Client: The target is the molybdopterin synthase sulfur carrier subunit from Bacteroidota: MKLKILAFGITKDIFGTSQQEITIKDAITVQQLKSILEEEFPELKKLRSYFIAVNEEYAEEDRMITETDEIAIIPPVSGG

The starting nanobody, numbered sequentially along its chain, is: EVQLQASGGGFVQPGGSLRLSCAASGAISDNYLMGWFRQAPGKEREFVSAIIWDGETHHYYADSVKGRFTISRDNSKNTVYLQMNSLRAEDTATYYCAWLDLDSPDWEYNYWGQGTQVTVSS

Co-folded model of the target and the binder:
Amino acid sequence: MKLKILAFGITKDIFGTSQQEITIKDAITVQQLKSILEEEFPELKKLRSYFIAVNEEYAEEDRMITETDEIAIIPPVSGG
Amino acid sequence: EVQLQASGGGFVQPGGSLRLSCAASGAISDNYLMGWFRQAPGKEREFVSAIIWDGETHHYYADSVKGRFTISRDNSKNTVYLQMNSLRAEDTATYYCAWLDLDSPDWEYNYWGQGTQVTVSS
Repeated sequence: MKLKILAFGITKDIFGTSQQEITIKDAITVQQLKSILEEEFPELKKLRSYFIAVNEEYAEEDRMITETDEIAIIPPVSGG
Repeated sequence: EVQLQASGGGFVQPGGSLRLSCAASGAISDNYLMGWFRQAPGKEREFVSAIIWDGETHHYYADSVKGRFTISRDNSKNTVYLQMNSLRAEDTATYYCAWLDLDSPDWEYNYWGQGTQVTVSS
């Protein structure tokens, strides 16, 4: 299945696109998605933190993701 | 710099509605997050809802408010609104508007308005 991940600002520069695609075999958690993205795009590790949104909702690390979900990387506004 | 003016708080009974507004001025960038956070006494500040503007409008919500709150942006793109419906006692908090430059290094350029009080009590 293919996941499409929306990227904004500096993450768009890291991916080189506003919509990053990854291919996965089965549904994964938010935590697993973060691990996959950081392995493929090591510059993500330079961010102190970021959140994953699933279907316009901030998602916990154990939230399951499938190919029908809309995914975005979201800044942690009080993170500075 | 960006300056934020938040308004619209008040006292309301459970099940009621309020509409918050936040107007931004100053050095507005082309790519930003603008949204709402809240802090109840004795609790940490938590995310409520935000818009990301990158040439298109994207809306995001905390799980606890999705379906009850609606965030919107006016056509001038410098003001966001939070329509809060079906209010509950646990929504009682000081609500803060925030703005963040999405192109800033490590997302460090962010600004906060003064809070507006929302009180939900019978």

Where does it sit?

Consultant: Its CDR loops meet target Phe8, Ile10 and Pro75, while its framework reaches target Glu56, Tyr58 and Val77. Every structure and outcome here is computed, not measured.

Client: The first step is Leu33Ile in CDR1 with Leu100Val in CDR3. Both leucines touch target Pro75. Is predicted binding tighter or weaker?

Consultant: Weaker. Both replacements still reach Pro75, so the contacts don't explain it.

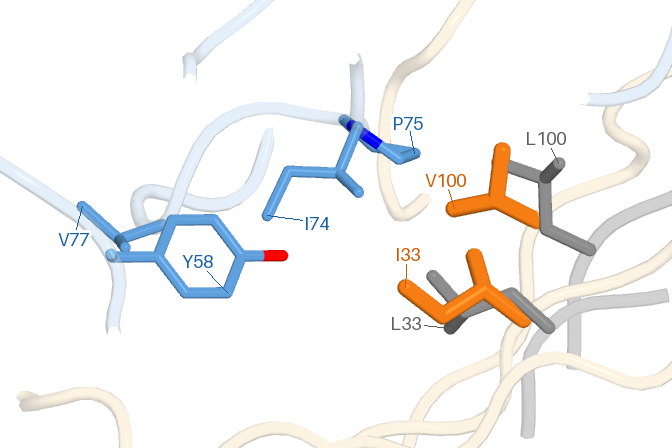
Leu33Ile and Leu100Val near target Pro75, with old side chains gray, new ones orange and target residues blue. Each close-up shows one of several predicted models, with close polar atoms joined by dashes; the text goes by what most predictions agree on, which may be fewer bonds.

Client: CDR2's His58 rests on target Phe8. Does His58Tyr lose or gain predicted affinity?

Consultant: Neither, so the baseline stays. Tyrosine also reaches target Leu6, without evident benefit.

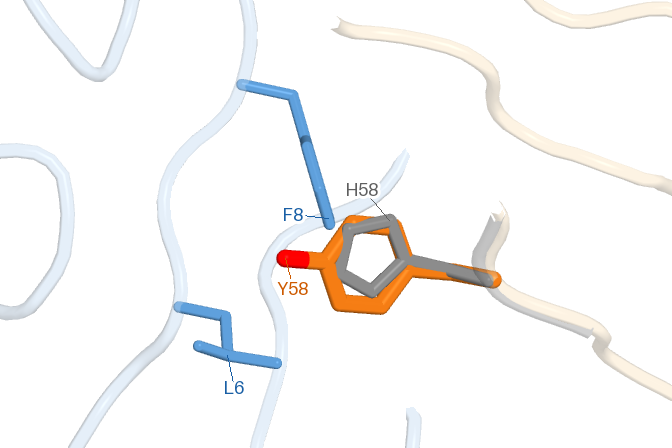
His58Tyr beside target Leu6 and Phe8.

Client: Take Asp106Gln with Trp107Met in CDR3. Asp106 skims the target, while Trp107 nestles among target Ile10, Leu47, Tyr50, Ile74 and Pro75. What happens to predicted affinity?

Consultant: It falls. Methionine keeps only Ile10 and Pro75, and binder Leu102 loses its backbone hydrogen bond. This hydrophobic patch probably needs a broad ring, though Gln106 may contribute.

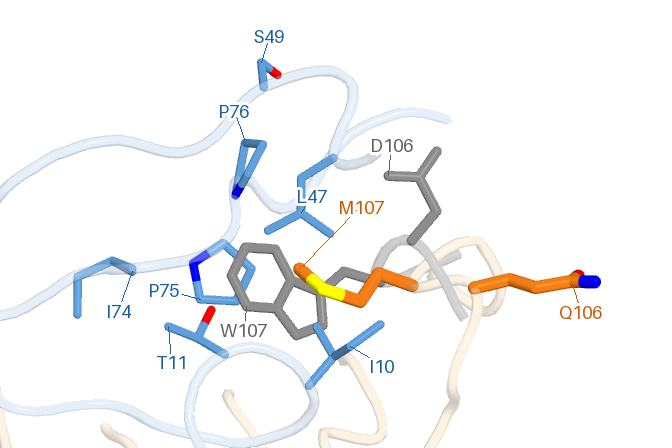
Asp106Gln and Trp107Met near target Ile10, Leu47 and Pro75.

Client: CDR3's Pro105 has no lasting target contact. Would Pro105Tyr improve the design?

Consultant: Yes, it is a predicted improvement and becomes the baseline. Tyrosine lies against target Ile10 and Lys46 and hydrogen-bonds to Glu43, apparently suiting a partly greasy, partly polar surface.

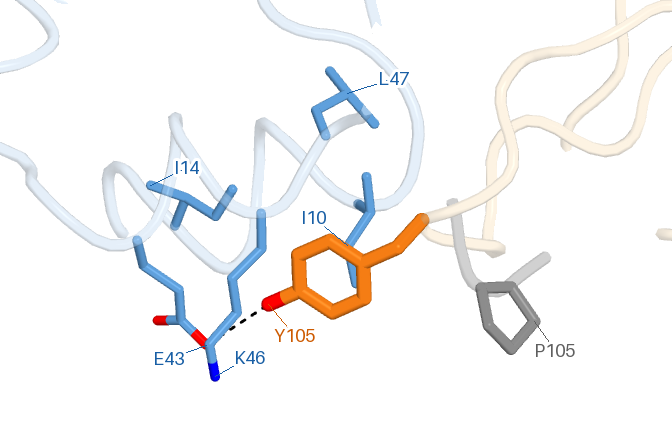
Pro105Tyr with target Ile10, Glu43 and Lys46.

Client: Consider Leu102Gln with Ser104Met in CDR3. Leu102 touches target Pro75 and shares a backbone hydrogen bond with Ile10, which Ser104 grazes. Tighter or weaker?

Consultant: Far weaker, by prediction. No reliable binding arrangement emerges. A polar group may be unwelcome at 102, but either edit could be responsible.

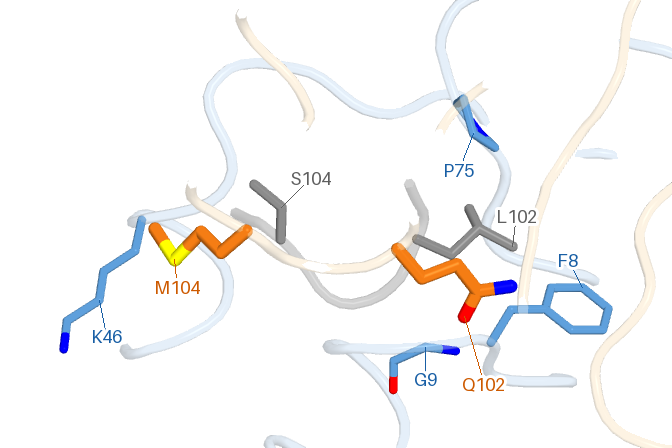
Leu102Gln and Ser104Met, laid onto the baseline's pose, near target Phe8, Lys46 and Pro75.

Client: Do Ile52Thr and Ser104Arg lose or gain affinity? CDR2's Ile52 contacts target Phe8 and Ile74, while Ser104 brushes Ile10 and Leu47.

Consultant: They lose predicted affinity. Threonine gives up Ile74, and arginine remains peripheral. Reduced hydrophobic packing is a plausible cause.

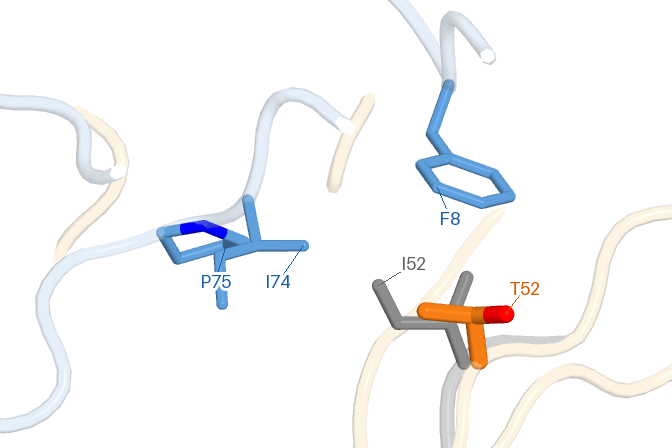
Ile52Thr near target Phe8, Ile74 and Pro75.

Client: CDR1's Asn31 touches target Gly9, and Leu102 still meets Ile10 and Pro75. What do Asn31Arg and Leu102Gly do?

Consultant: Predicted affinity drops sharply. Arginine adds a hydrogen bond to Gly9 and a salt bridge to target Asp13. Glycine keeps the backbone bond but loses Pro75, so the missing side chain may outweigh those gains.

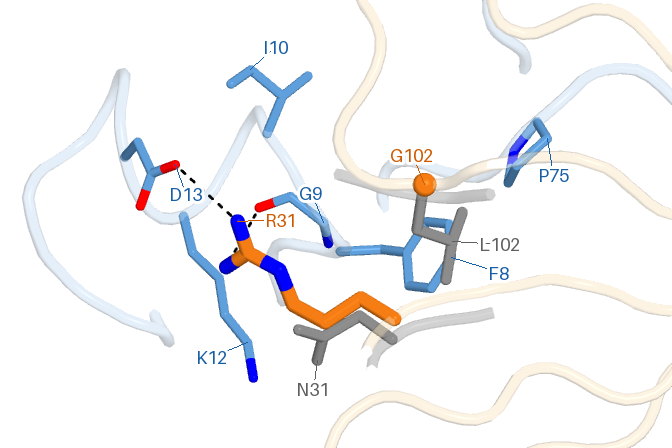
Asn31Arg and Leu102Gly near target Gly9, Asp13 and Pro75.

Client: Would Leu102Phe alone, at that same spot, be an improvement?

Consultant: No, a large predicted setback. Phenylalanine keeps the backbone bond and touches target Phe8, Gly9 and Pro75, but binder Ile52 loses target Ile74. The position seems to need leucine's particular size and shape.

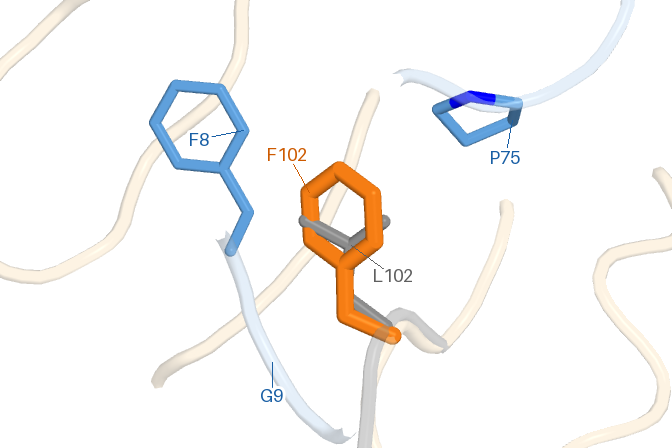
Leu102Phe against target Phe8, Gly9 and Pro75.

Client: In CDR2, Trp53 has no stable contact and His58 touches target Phe8. Does Trp53Val with His58Tyr bind more or less tightly?

Consultant: More tightly in the prediction, so both enter the baseline. Tyrosine adds target Leu6, and binder Asp54 hydrogen-bonds to target Gly9's backbone. Valine makes no lasting contact. Since His58Tyr alone was neutral earlier, Val53 may help the loop settle, but it isn't tested alone.

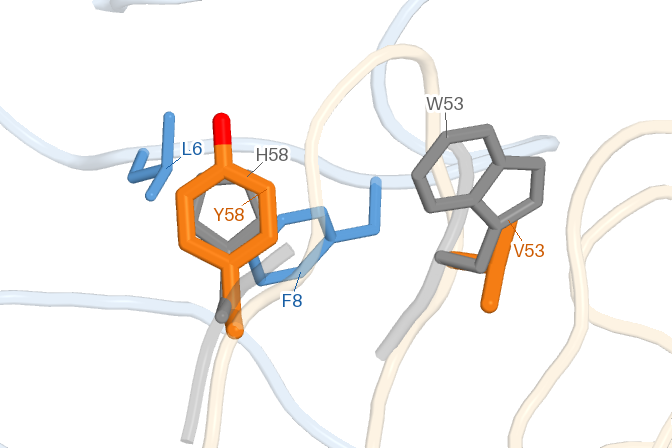
Trp53Val and His58Tyr near target Leu6 and Phe8.

Client: Next come Leu33Ala and Asp103Tyr. Leu33 meets target Pro75, and CDR3's Asp103 just reaches Gly9 and Ile10. Loss or gain?

Consultant: A predicted gain, and both are kept. Alanine hardly touches Pro75, while tyrosine lies against Gly9 and Ile10. A flat ring plausibly suits the exposed backbone at glycine, though this step can't separate the edits.

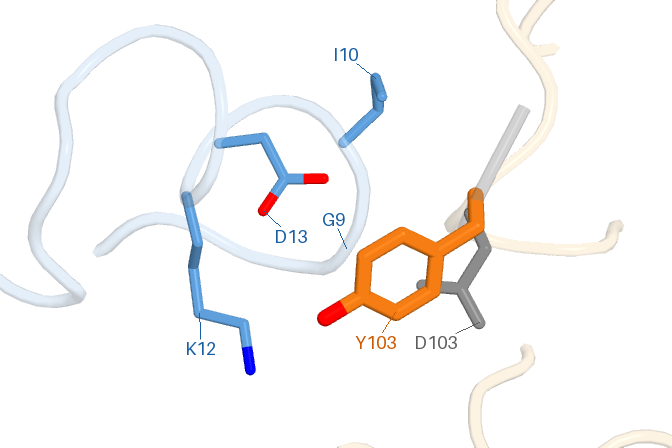
Asp103Tyr near target Gly9, Ile10 and Asp13.

Client: With that ring on target Gly9 and Ile10, how does Tyr103Glu change affinity?

Consultant: It is predicted to fall. Glutamate loses Ile10 and brings negative charge near target Asp13. Poorer packing and repulsion probably both matter.

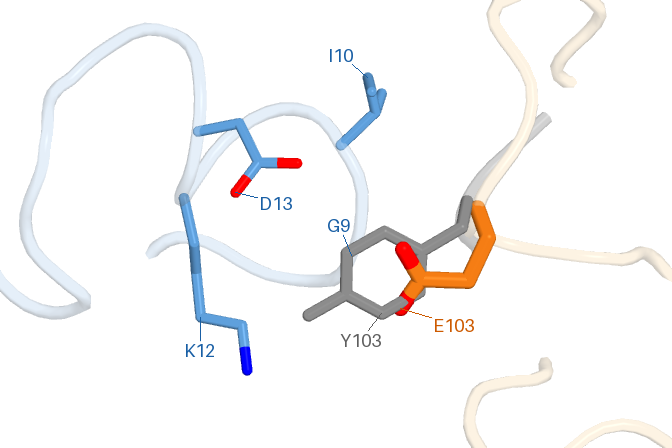
Tyr103Glu near target Gly9, Ile10 and Asp13.

Client: Asp106 only skims target Arg48 and Ser49. Would Asp106Asn improve things?

Consultant: No, it is a predicted setback. Asparagine still grazes Arg48. The contacts say little, but the lost negative charge may have complemented that arginine.

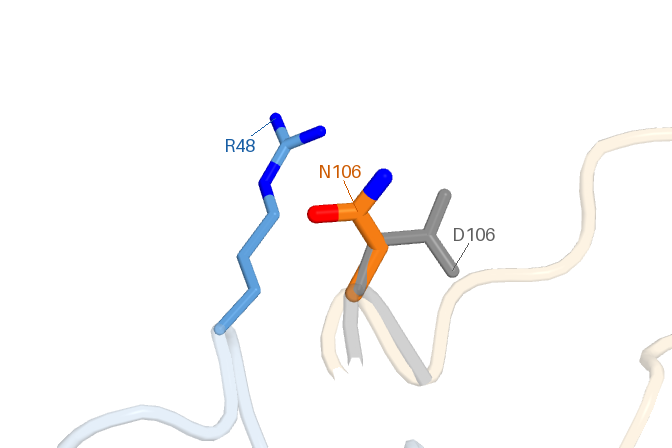
Asp106Asn beside target Arg48.

Client: Tyr105 contacts target Ile10, Lys46 and Leu47 and hydrogen-bonds to Glu43. Is Tyr105Thr tighter or weaker?

Consultant: Weaker, as modelled. Threonine has only glancing contacts and seems too short to reach Glu43.

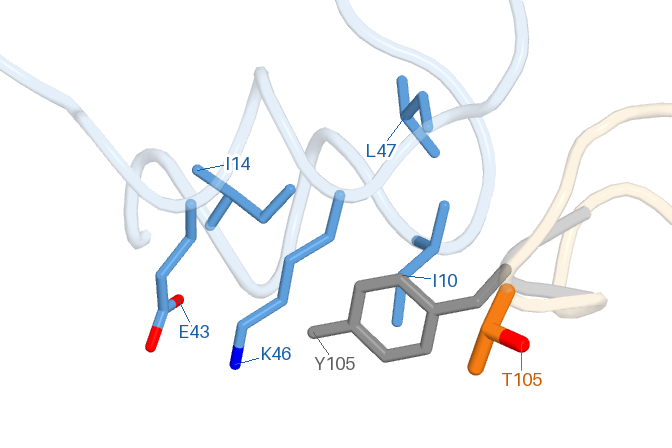
Tyr105Thr near target Ile10, Glu43, Lys46 and Leu47.

Client: Leu100 sits on target Pro75, and Tyr103 on Gly9 and Ile10. Loss or gain for Leu100Gln with Tyr103Ser?

Consultant: A large predicted loss. Glutamine still meets Pro75, while serine scarcely reaches Ile10. Both edits reduce hydrophobic surface, and they may share the blame.

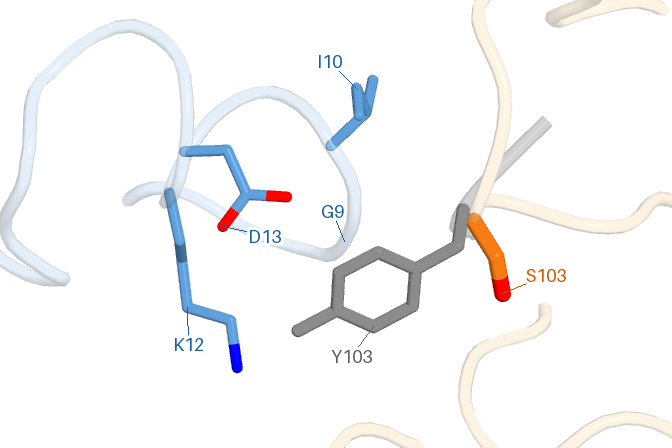
Tyr103Ser near target Gly9 and Ile10.

Client: What about Tyr105Met with Asp106Lys? The tyrosine spans target Ile10 to Glu43, and the aspartate brushes Arg48.

Consultant: Predicted affinity declines. Methionine makes only light contacts and loses the Glu43 bond, while lysine puts positive charge near Arg48. Either could hurt, consistent with the single edits at these positions.

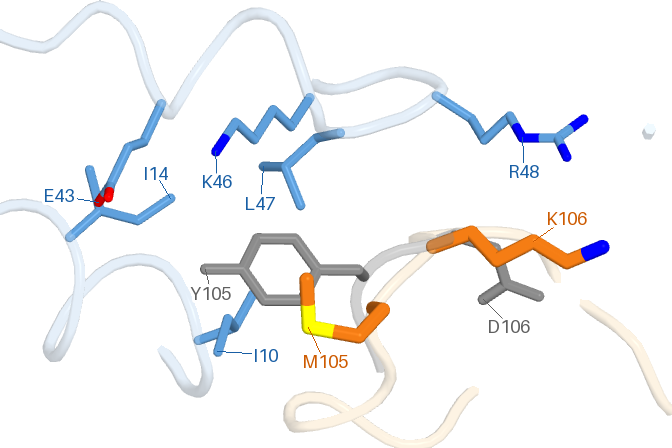
Tyr105Met and Asp106Lys near target Glu43, Lys46 and Arg48.

Client: Ile52 touches target Phe8 and Ile74, and Leu102 now meets Phe8 and bonds to Ile10. Would Ile52Trp with Leu102Phe be an improvement?

Consultant: No, a major predicted setback. The rings add target Pro75 and Gly9, but binder Phe37, Phe47 and Tyr60 each lose a contact, suggesting that bulk shifts the fit. Leu102Phe was already costly alone, so tryptophan's share is unclear.

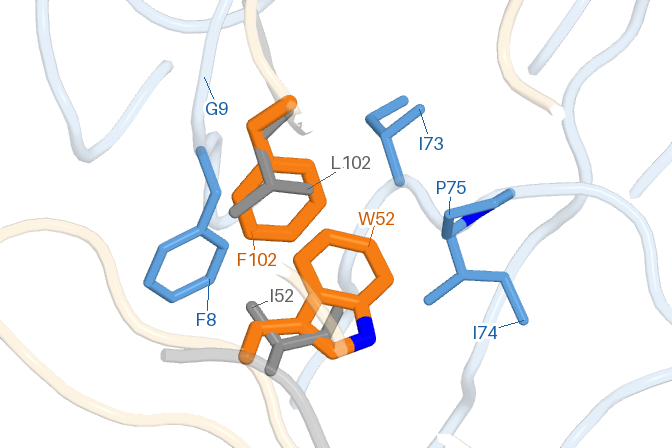
Ile52Trp and Leu102Phe near target Phe8, Ile74 and Pro75.

Client: CDR3's Tyr109 lies against target Pro75. Does Tyr109Asp bind more or less tightly?

Consultant: Far less tightly, by prediction. Aspartate makes no lasting contact, and binder Ile52 and Asp54 lose their links to target Ile74 and Gly9. The ring probably both covers the proline and supports the surrounding interface.

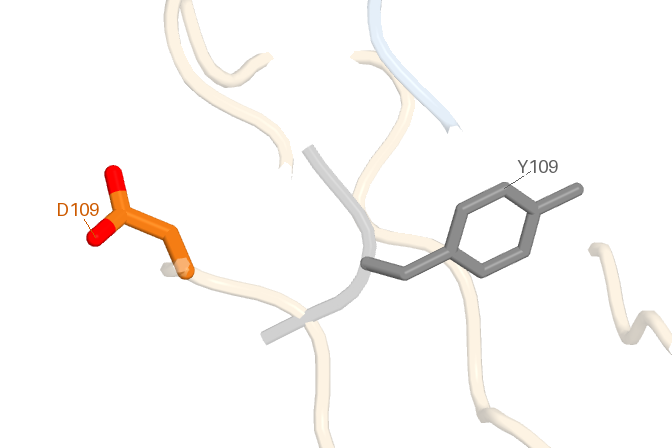
Tyr109Asp, with the old binder laid onto the new pose and no target residue close enough to draw.

Client: Which design is best overall?

Consultant: The one carrying Leu33Ala, Trp53Val, His58Tyr, Asp103Tyr and Pro105Tyr. It is predicted to bind far better than the start, with a confidently modelled interface: EVQLQASGGGFVQPGGSLRLSCAASGAISDNYAMGWFRQAPGKEREFVSAIIVDGETYHYYADSVKGRFTISRDNSKNTVYLQMNSLRAEDTATYYCAWLDLYSYDWEYNYWGQGTQVTVSS

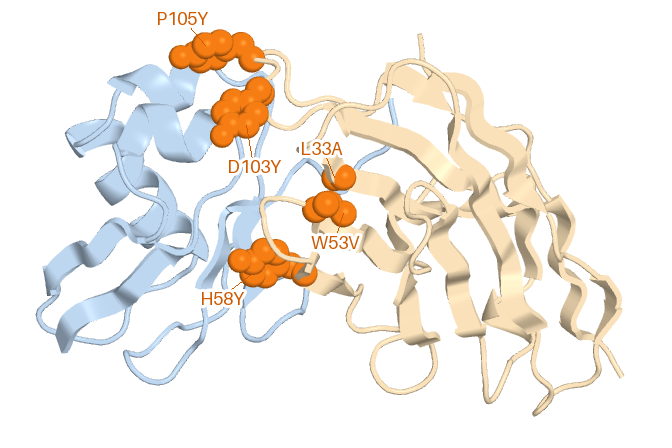
The final complex, with the target pale blue, the binder pale orange and changed side chains as orange spheres.

Client: What does this target want from a binder?

Consultant: The predictions favor well-fitted hydrophobic cover around target Phe8, Ile10, Ile74 and Pro75, mostly from CDR3. They favor leucine at binder 102, tyrosine at 103 over target Gly9, tyrosine at 105 reaching target Glu43, tyrosine at 109 on Pro75, and aspartate at 106 near target Arg48. Keeping binder Ile52, Leu100 and Trp107 also looks preferable, though they were only changed in paired edits.

In the final model, binder Asp54 and Glu108 form salt bridges with target Lys12 and Arg48. The untested framework contributes too, through binder Phe37 and Phe47 on target Val77, Tyr60 on Ile74, and Tyr61's backbone bonds to target Glu56 and Tyr58.

The predictions disfavor extra bulk at 102, replacing the CDR3 rings with smaller or acidic side chains, and removing the negative charge at 106. Added contacts alone don't guarantee better predicted binding.